# An antibody Fv against an oligoketide cyclase/lipid transport protein

A tyrosine one residue from the target's C terminus was the landmark of this site, its ring lying among helical side chains beside a more polar, charged stretch. The target was an oligoketide cyclase/lipid transport protein from Oceanospirillales, possibly a single domain of it, and the binder was an antibody Fv. The structures and binding outcomes here are all predictions, with no affinity measurements behind them.

Target: MAVVIDRSALVRYSPLQMYALVNDVTRYSEFLDGVASTRVFEQSESHMLAELVLSKLGVRVILVTRNTLVTGEVIKLQLEKGPFKNLIGEWHFRPLGDSGCKVSLHLVFEPENKLLGKAVGTVMSQVGGQLVSSFCQRADQIYG

Starting Fv: VH: QVQLQESGAEVMKPGASVKISCKATGYTFTSYPMEWMKQRPGGGLEYIGEIYPSKGRTYYNEKFKGKATFTADTSSNTAYMQLSSLTSEDSAVYYCARGSGALDYWGQGTTLTVSS VL: DIELTQSPATLSVTPGDSVSLSCRASQSVIINLHWYQQKSHEPPRLLIKYATTRMSGIPSRFSGSGSGTDFTLSINSVETEDFGMYFCGQTKPRPITFGGGTKLEIK

The predicted pose of the binder on its target:
Amino acid sequence: MAVVIDRSALVRYSPLQMYALVNDVTRYSEFLDGVASTRVFEQSESHMLAELVLSKLGVRVILVTRNTLVTGEVIKLQLEKGPFKNLIGEWHFRPLGDSGCKVSLHLVFEPENKLLGKAVGTVMSQVGGQLVSSFCQRADQIYG
Amino acid sequence: QVQLQESGAEVMKPGASVKISCKATGYTFTSYPMEWMKQRPGGGLEYIGEIYPSKGRTYYNEKFKGKATFTADTSSNTAYMQLSSLTSEDSAVYYCARGSGALDYWGQGTTLTVSS
Amino acid sequence: DIELTQSPATLSVTPGDSVSLSCRASQSVIINLHWYQQKSHEPPRLLIKYATTRMSGIPSRFSGSGSGTDFTLSINSVETEDFGMYFCGQTKPRPITFGGGTKLEIK
């Protein structure tokens, strides 16, 4: 059964500022609860292959995504490897007025069946559900 | 007020080791990585690496692996860098700086002179 | 490693002149490019973080612009205390790297 996470927030930082924070995957473990480590295997202006190790409630999830990037506008996430039947995500950074941004995340995933699938799904839901608010807090710390 | 106080200047012989300290005050030491830099006379800045004091996680620039070793003492809010097997190429000013996405506060610098 | 190329190497100006310092990255750092000032016998001081965000206490005559690979530090009406070295540094991928610097000196 697919899980859908939809979150958005309005911030006083530009789309490019918020894009830069979300695209800086190597810094995630500094401030994102439940992200134990990250690794970037490939990176260009339009693509990224990255690994996230999630650790929460005694459960460890290793996730690799292939990301399609449009600078300052969108980050699309596609599952490369992990304990999911599927995982697709999209970050959007929409201009608001002269200096603001609407940051949104649409994340859809389905854990692999049975044994560990419920625990994996819970970890992903908790981490995913807090991402937008965590990046907004980070933006206040970094740009504020 | 954030302050980073480094240990004093050192004059060392080749082959020796030195341990430079960086005492942090004015912020929560365990909340930020400590970054280390080298600057030779007339030269630019080189990044050595970092330590995240809360768990001791480190990153070393490949150029300095085997040369530099980072530790941190959270009870004294002090980061340390040990430089081993010193050569004249290690003569430089060494800085610690707090990482907050940028390098927002810097120590005063520790001058290391290695001569025979 | 990302190479940062600063130009010019030296700027000779009279107080009151306005100047621009350039930093070019070998690949995009998006906005993870920062500007530091270093005066003789002092540690570097962070002036501008994330391309455009001026640090508290830095005079408004300093401003930063750019994104991606091309970045500029502008000083509007240089004052005598502004002379010294200016470095750009990036913090997007590790290792952190710095430009070679621009020396701002009195003409």

Residues are numbered sequentially along each chain, without an antibody numbering scheme. Binder residues are marked heavy or light, and all others belong to the target. Each trial made one mutation in the running best, which at first was the starting Fv.

## Light CDR1 and CDR3

In trial 1, light Asn32→Lys probably left the Fv binding far less tightly. The asparagine, in CDR1, had hydrogen-bonded to Asp24 in a target loop, whereas the lysine variant could not be placed on the target with confidence. Lysine might seem a natural partner for aspartate, but its long side chain may not have fitted where a short amide did.

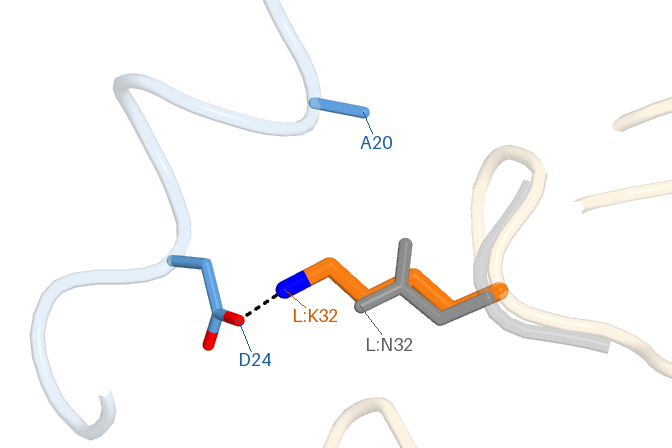
Light Asn32→Lys near target Ala20 and Asp24, with the old side chain in gray, the new one in orange and target residues in blue. Each close-up shows one of several predicted models, with close polar atoms joined by dashes; only those that persist from model to model count as bonds in the text.

Trial 2 made light Lys92→Gln, and predicted binding held steady against the running best. This CDR3 lysine had only grazed Asn23, Asp24, Thr26 and Gln43. Glutamine formed a hydrogen bond to Gln43, while heavy Arg57 came close to the similarly charged Arg39. These changes brought no net benefit, and the lysine stayed.

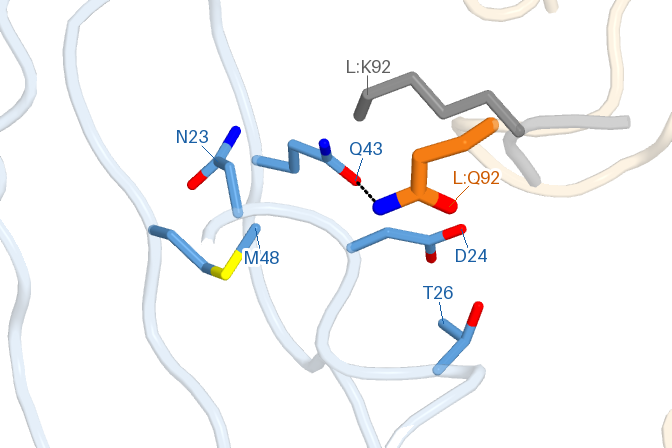
Light Lys92→Gln with target Asn23, Asp24, Thr26, Gln43 and Met48.

In trial 3, the computed effect of light Ile31→Thr on binding was strongly detrimental. The CDR1 isoleucine had nestled against Leu16, Gln17, Ala20 and Tyr143, bridging two helices, and with threonine no reliable complex emerged. Threonine is also branched, but it is smaller and has a hydroxyl, which presumably suited this largely nonpolar patch poorly.

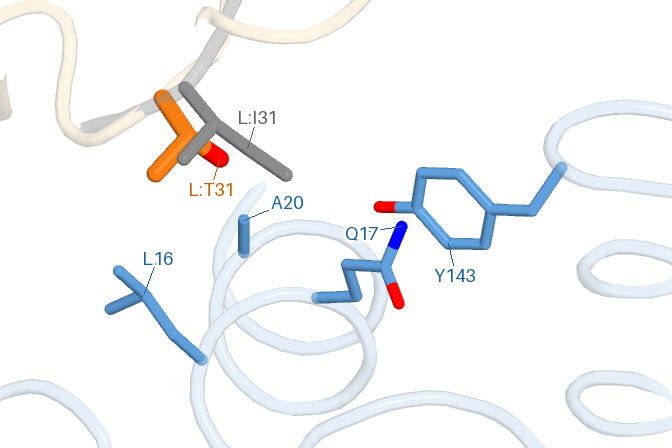
Light Ile31→Thr with target Leu16, Gln17, Ala20 and Tyr143.

## Around Glu30, Tyr143 and Gln43

The heavy Tyr52→Asp variant of trial 4 was predicted to bind about as well as the running best. The tyrosine, in heavy CDR2, had just brushed Glu30, and aspartate made no lasting contact with the target. There was apparently little to lose, and an acid had little to offer a glutamate. The mutation was not kept.

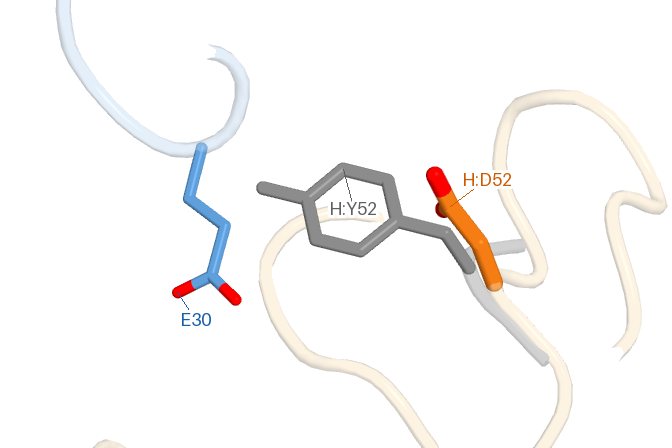
Heavy Tyr52→Asp beside target Glu30.

Trial 5 tested light Tyr50→Val, and the modelled binder was likely much looser than the running best. The CDR2 tyrosine had rested on both Ile142 and Tyr143 at the end of the C-terminal helix. Valine still reached Tyr143 but lost Ile142, suggesting that it was too small to cover the surface spanned by the ring.

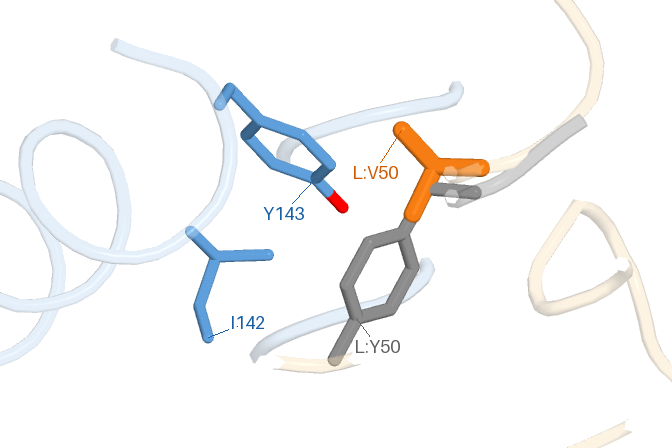
Light Tyr50→Val with target Ile142 and Tyr143.

In trial 6, light Pro93→Tyr probably left the Fv binding more tightly, and it became the running best. The CDR3 proline had made no consistent contact, while tyrosine reached out to lie against Gln43 on a target strand. Light Lys92 also gained a hydrogen bond to Gln43, although light Ile30 lost its contact with Ala20. The ring plausibly added buried surface, and removing the proline may have let the loop settle differently.

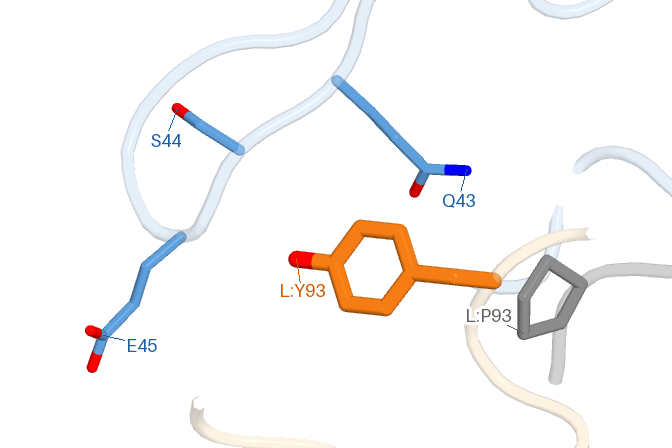
Light Pro93→Tyr with target Gln43, Ser44 and Glu45.

Trial 7 made light Thr53→Trp, and predicted binding deteriorated sharply against the new running best. This CDR2 threonine had sat against Tyr143, but the tryptophan variant had no dependable binding geometry. The bulky indole probably needed more room than the position offered.

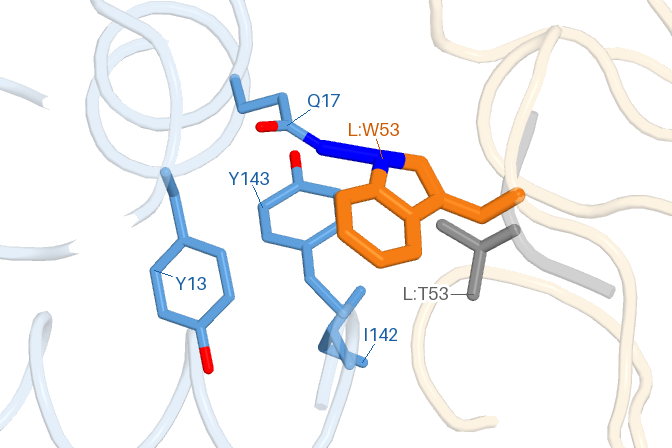
Light Thr53→Trp with target Tyr13, Gln17, Ile142 and Tyr143.

In trial 8, the computed effect of light Tyr50→Leu was severely detrimental. In place of the tyrosine's packing on Ile142 and Tyr143, there was no trustworthy docked arrangement. Leucine is larger than valine yet also fell far short, so hydrophobicity alone seemed insufficient here. The ring's flat shape, its reach or its hydroxyl may have mattered.

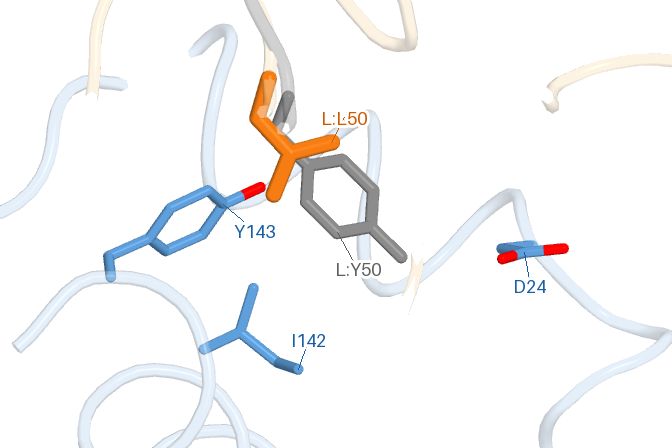
Light Tyr50→Leu with target Asp24, Ile142 and Tyr143.

## The Arg27 helix and the light-chain contacts

The heavy Pro33→Arg variant of trial 9 was no different from the running best in predicted binding. The proline, in heavy CDR1, had lightly touched Arg27 and Glu30. Arginine donated a hydrogen bond to the Thr26 backbone but also brought its positive charge near Arg27. The two effects may have cancelled, and the proline was retained.

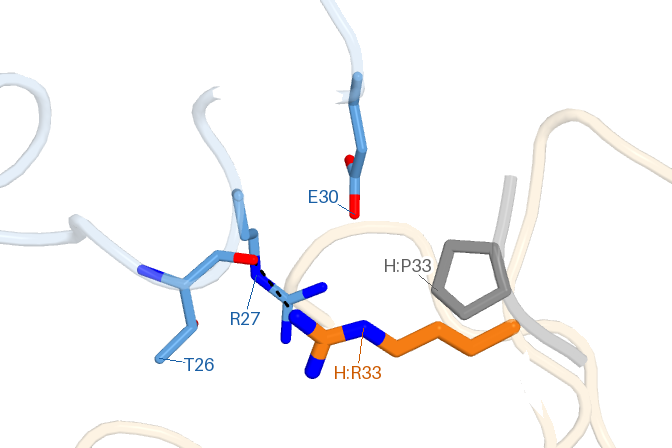
Heavy Pro33→Arg with target Thr26, Arg27 and Glu30.

Trial 10 tested light Thr53→Ile, and the modelled binder was likely tighter than the running best, which it replaced. Isoleucine lay against Tyr143 just as threonine had. It keeps the branched shape while swapping a hydroxyl for more hydrocarbon, which probably suited the aromatic ring without the bulk of tryptophan. Elsewhere, light Ile30 regained Ala20, the backbone of light Thr91 hydrogen-bonded to Arg27, and light Arg94 lay near the like charge of Arg27.

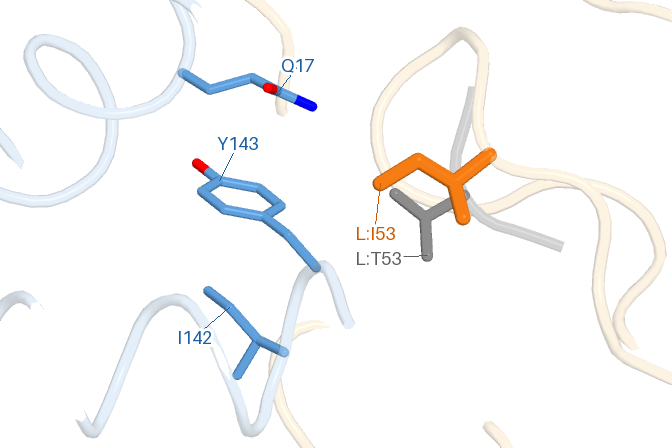
Light Thr53→Ile with target Gln17, Ile142 and Tyr143.

In trial 11, light Lys92→Ser probably left the Fv binding just as tightly, and it was not adopted. In this model the lysine only skimmed Asn23, Asp24, Thr26 and Gln43, and serine kept a faint contact with Gln43. The light Thr91 hydrogen bond to Arg27 disappeared, but so did the unfavorable approach of light Arg94 to that residue. The long, charged side chain at light 92 appeared dispensable.

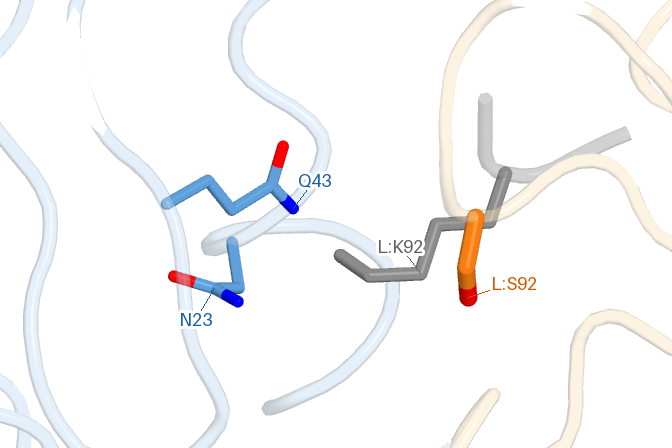
Light Lys92→Ser with target Asn23 and Gln43.

Trial 12 made light Ile31→Met, and predicted binding fell far below that of the running best. Methionine kept the isoleucine's contacts with Leu16 and Ala20 but lost Gln17 and Tyr143, and light Thr91 no longer bonded to Arg27. Taken with the threonine result, this suggested that the patch needed both the nonpolar character and the compact, branched shape of isoleucine.

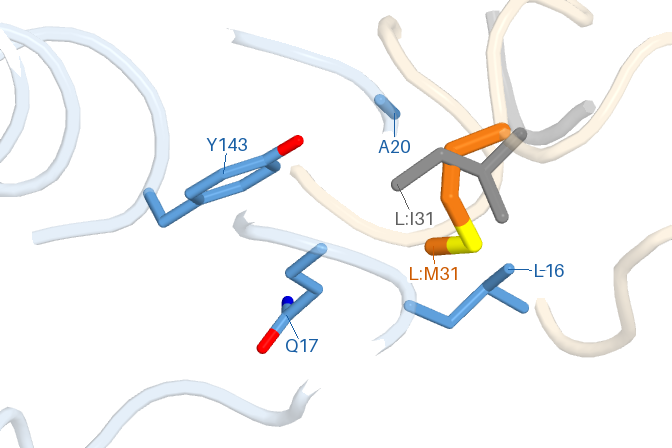
Light Ile31→Met with target Leu16, Gln17, Ala20 and Tyr143.

## Heavy CDR2 and light CDR3

In trial 13, the computed effect of heavy Tyr52→Leu was favorable, and the variant became the running best. By then the tyrosine was packing against Glu30, and leucine did the same. Around it, heavy Pro33 settled onto Glu30 and heavy Lys55 hydrogen-bonded to the Ser29 backbone. Less helpfully, heavy Glu50 neared the like charge of Glu30, and light Ile30 lost Ala20 again. A smaller nonpolar side chain may have let the heavy loops sit closer while keeping a contact that aspartate had lacked, although aspartate was tried in an earlier design.

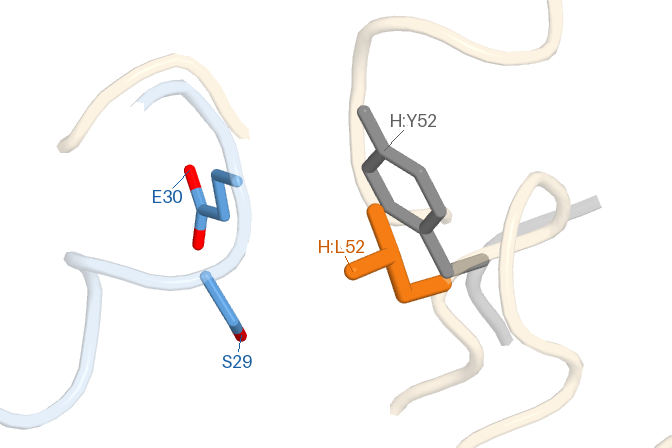
Heavy Tyr52→Leu with target Ser29 and Glu30.

The light Lys92→Ser variant of trial 14, made on this newer background, was predicted to bind much like the running best. Lysine's hydrogen bond to Gln43 gave way to a backbone hydrogen bond with the same residue. Light Ile30 recovered Ala20 and light Arg94 packed against Thr26, while hydrogen bonds were lost from heavy Tyr32 to Gln141, heavy Arg57 to Ser29 and light Thr91 to Arg27. The rearrangement made little overall difference, and lysine remained.

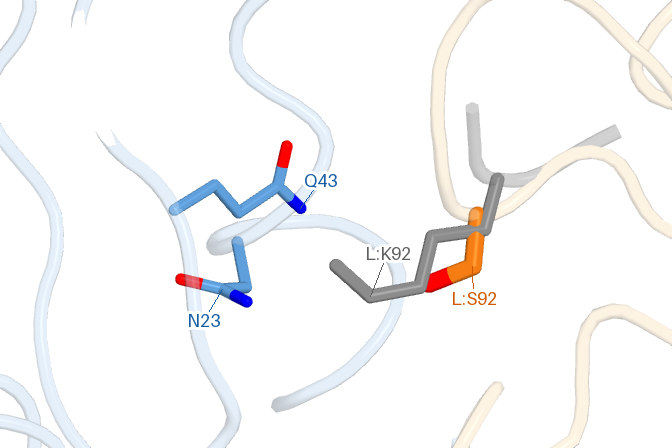
Light Lys92→Ser beside target Asn23 and Gln43.

## The whole interface

The best design was the one from trial 13, carrying light Pro93→Tyr, light Thr53→Ile and heavy Tyr52→Leu. It was predicted to bind far better than the starting Fv, with a confidently modelled interface.

Final Fv: VH: QVQLQESGAEVMKPGASVKISCKATGYTFTSYPMEWMKQRPGGGLEYIGEILPSKGRTYYNEKFKGKATFTADTSSNTAYMQLSSLTSEDSAVYYCARGSGALDYWGQGTTLTVSS VL: DIELTQSPATLSVTPGDSVSLSCRASQSVIINLHWYQQKSHEPPRLLIKYATIRMSGIPSRFSGSGSGTDFTLSINSVETEDFGMYFCGQTKYRPITFGGGTKLEIK

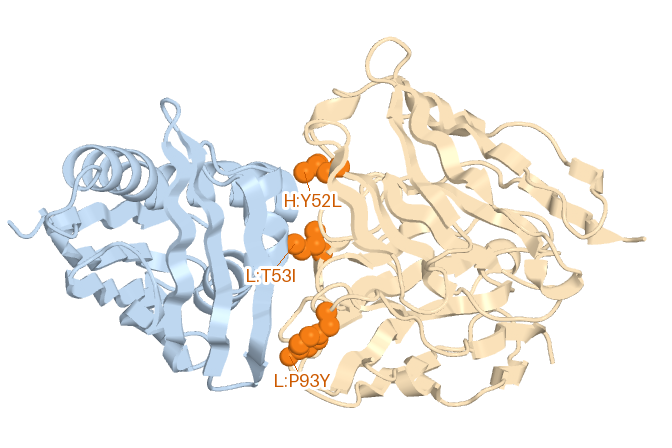
The final complex, with the target in pale blue, the binder in pale orange and side chains that differ from the start as orange spheres.

The predictions favored a closely fitted, nonpolar surround for Tyr143. That meant isoleucine at light 31, also touching Leu16, Gln17 and Ala20, tyrosine at light 50 across Ile142 and Tyr143, and a medium-sized branched side chain such as isoleucine at light 53. Light Ile30 on Leu16 and Tyr19, and the hydrogen bond from light Lys49 to the Ile142 backbone, flanked this core but were never varied.

Farther out, the models favored tyrosine at light 93 against Gln43 and leucine at heavy 52 against Glu30. Light 92 accepted lysine, glutamine or serine, and arginine at heavy 33 offered no advantage. Light 32 fared much better as asparagine than as lysine, even though its bond to Asp24 was not among the final contacts. The substitutions to avoid, by these predictions, were that lysine, a polar or unbranched replacement at light 31, an aliphatic replacement for the ring at light 50, and anything as bulky as tryptophan at light 53.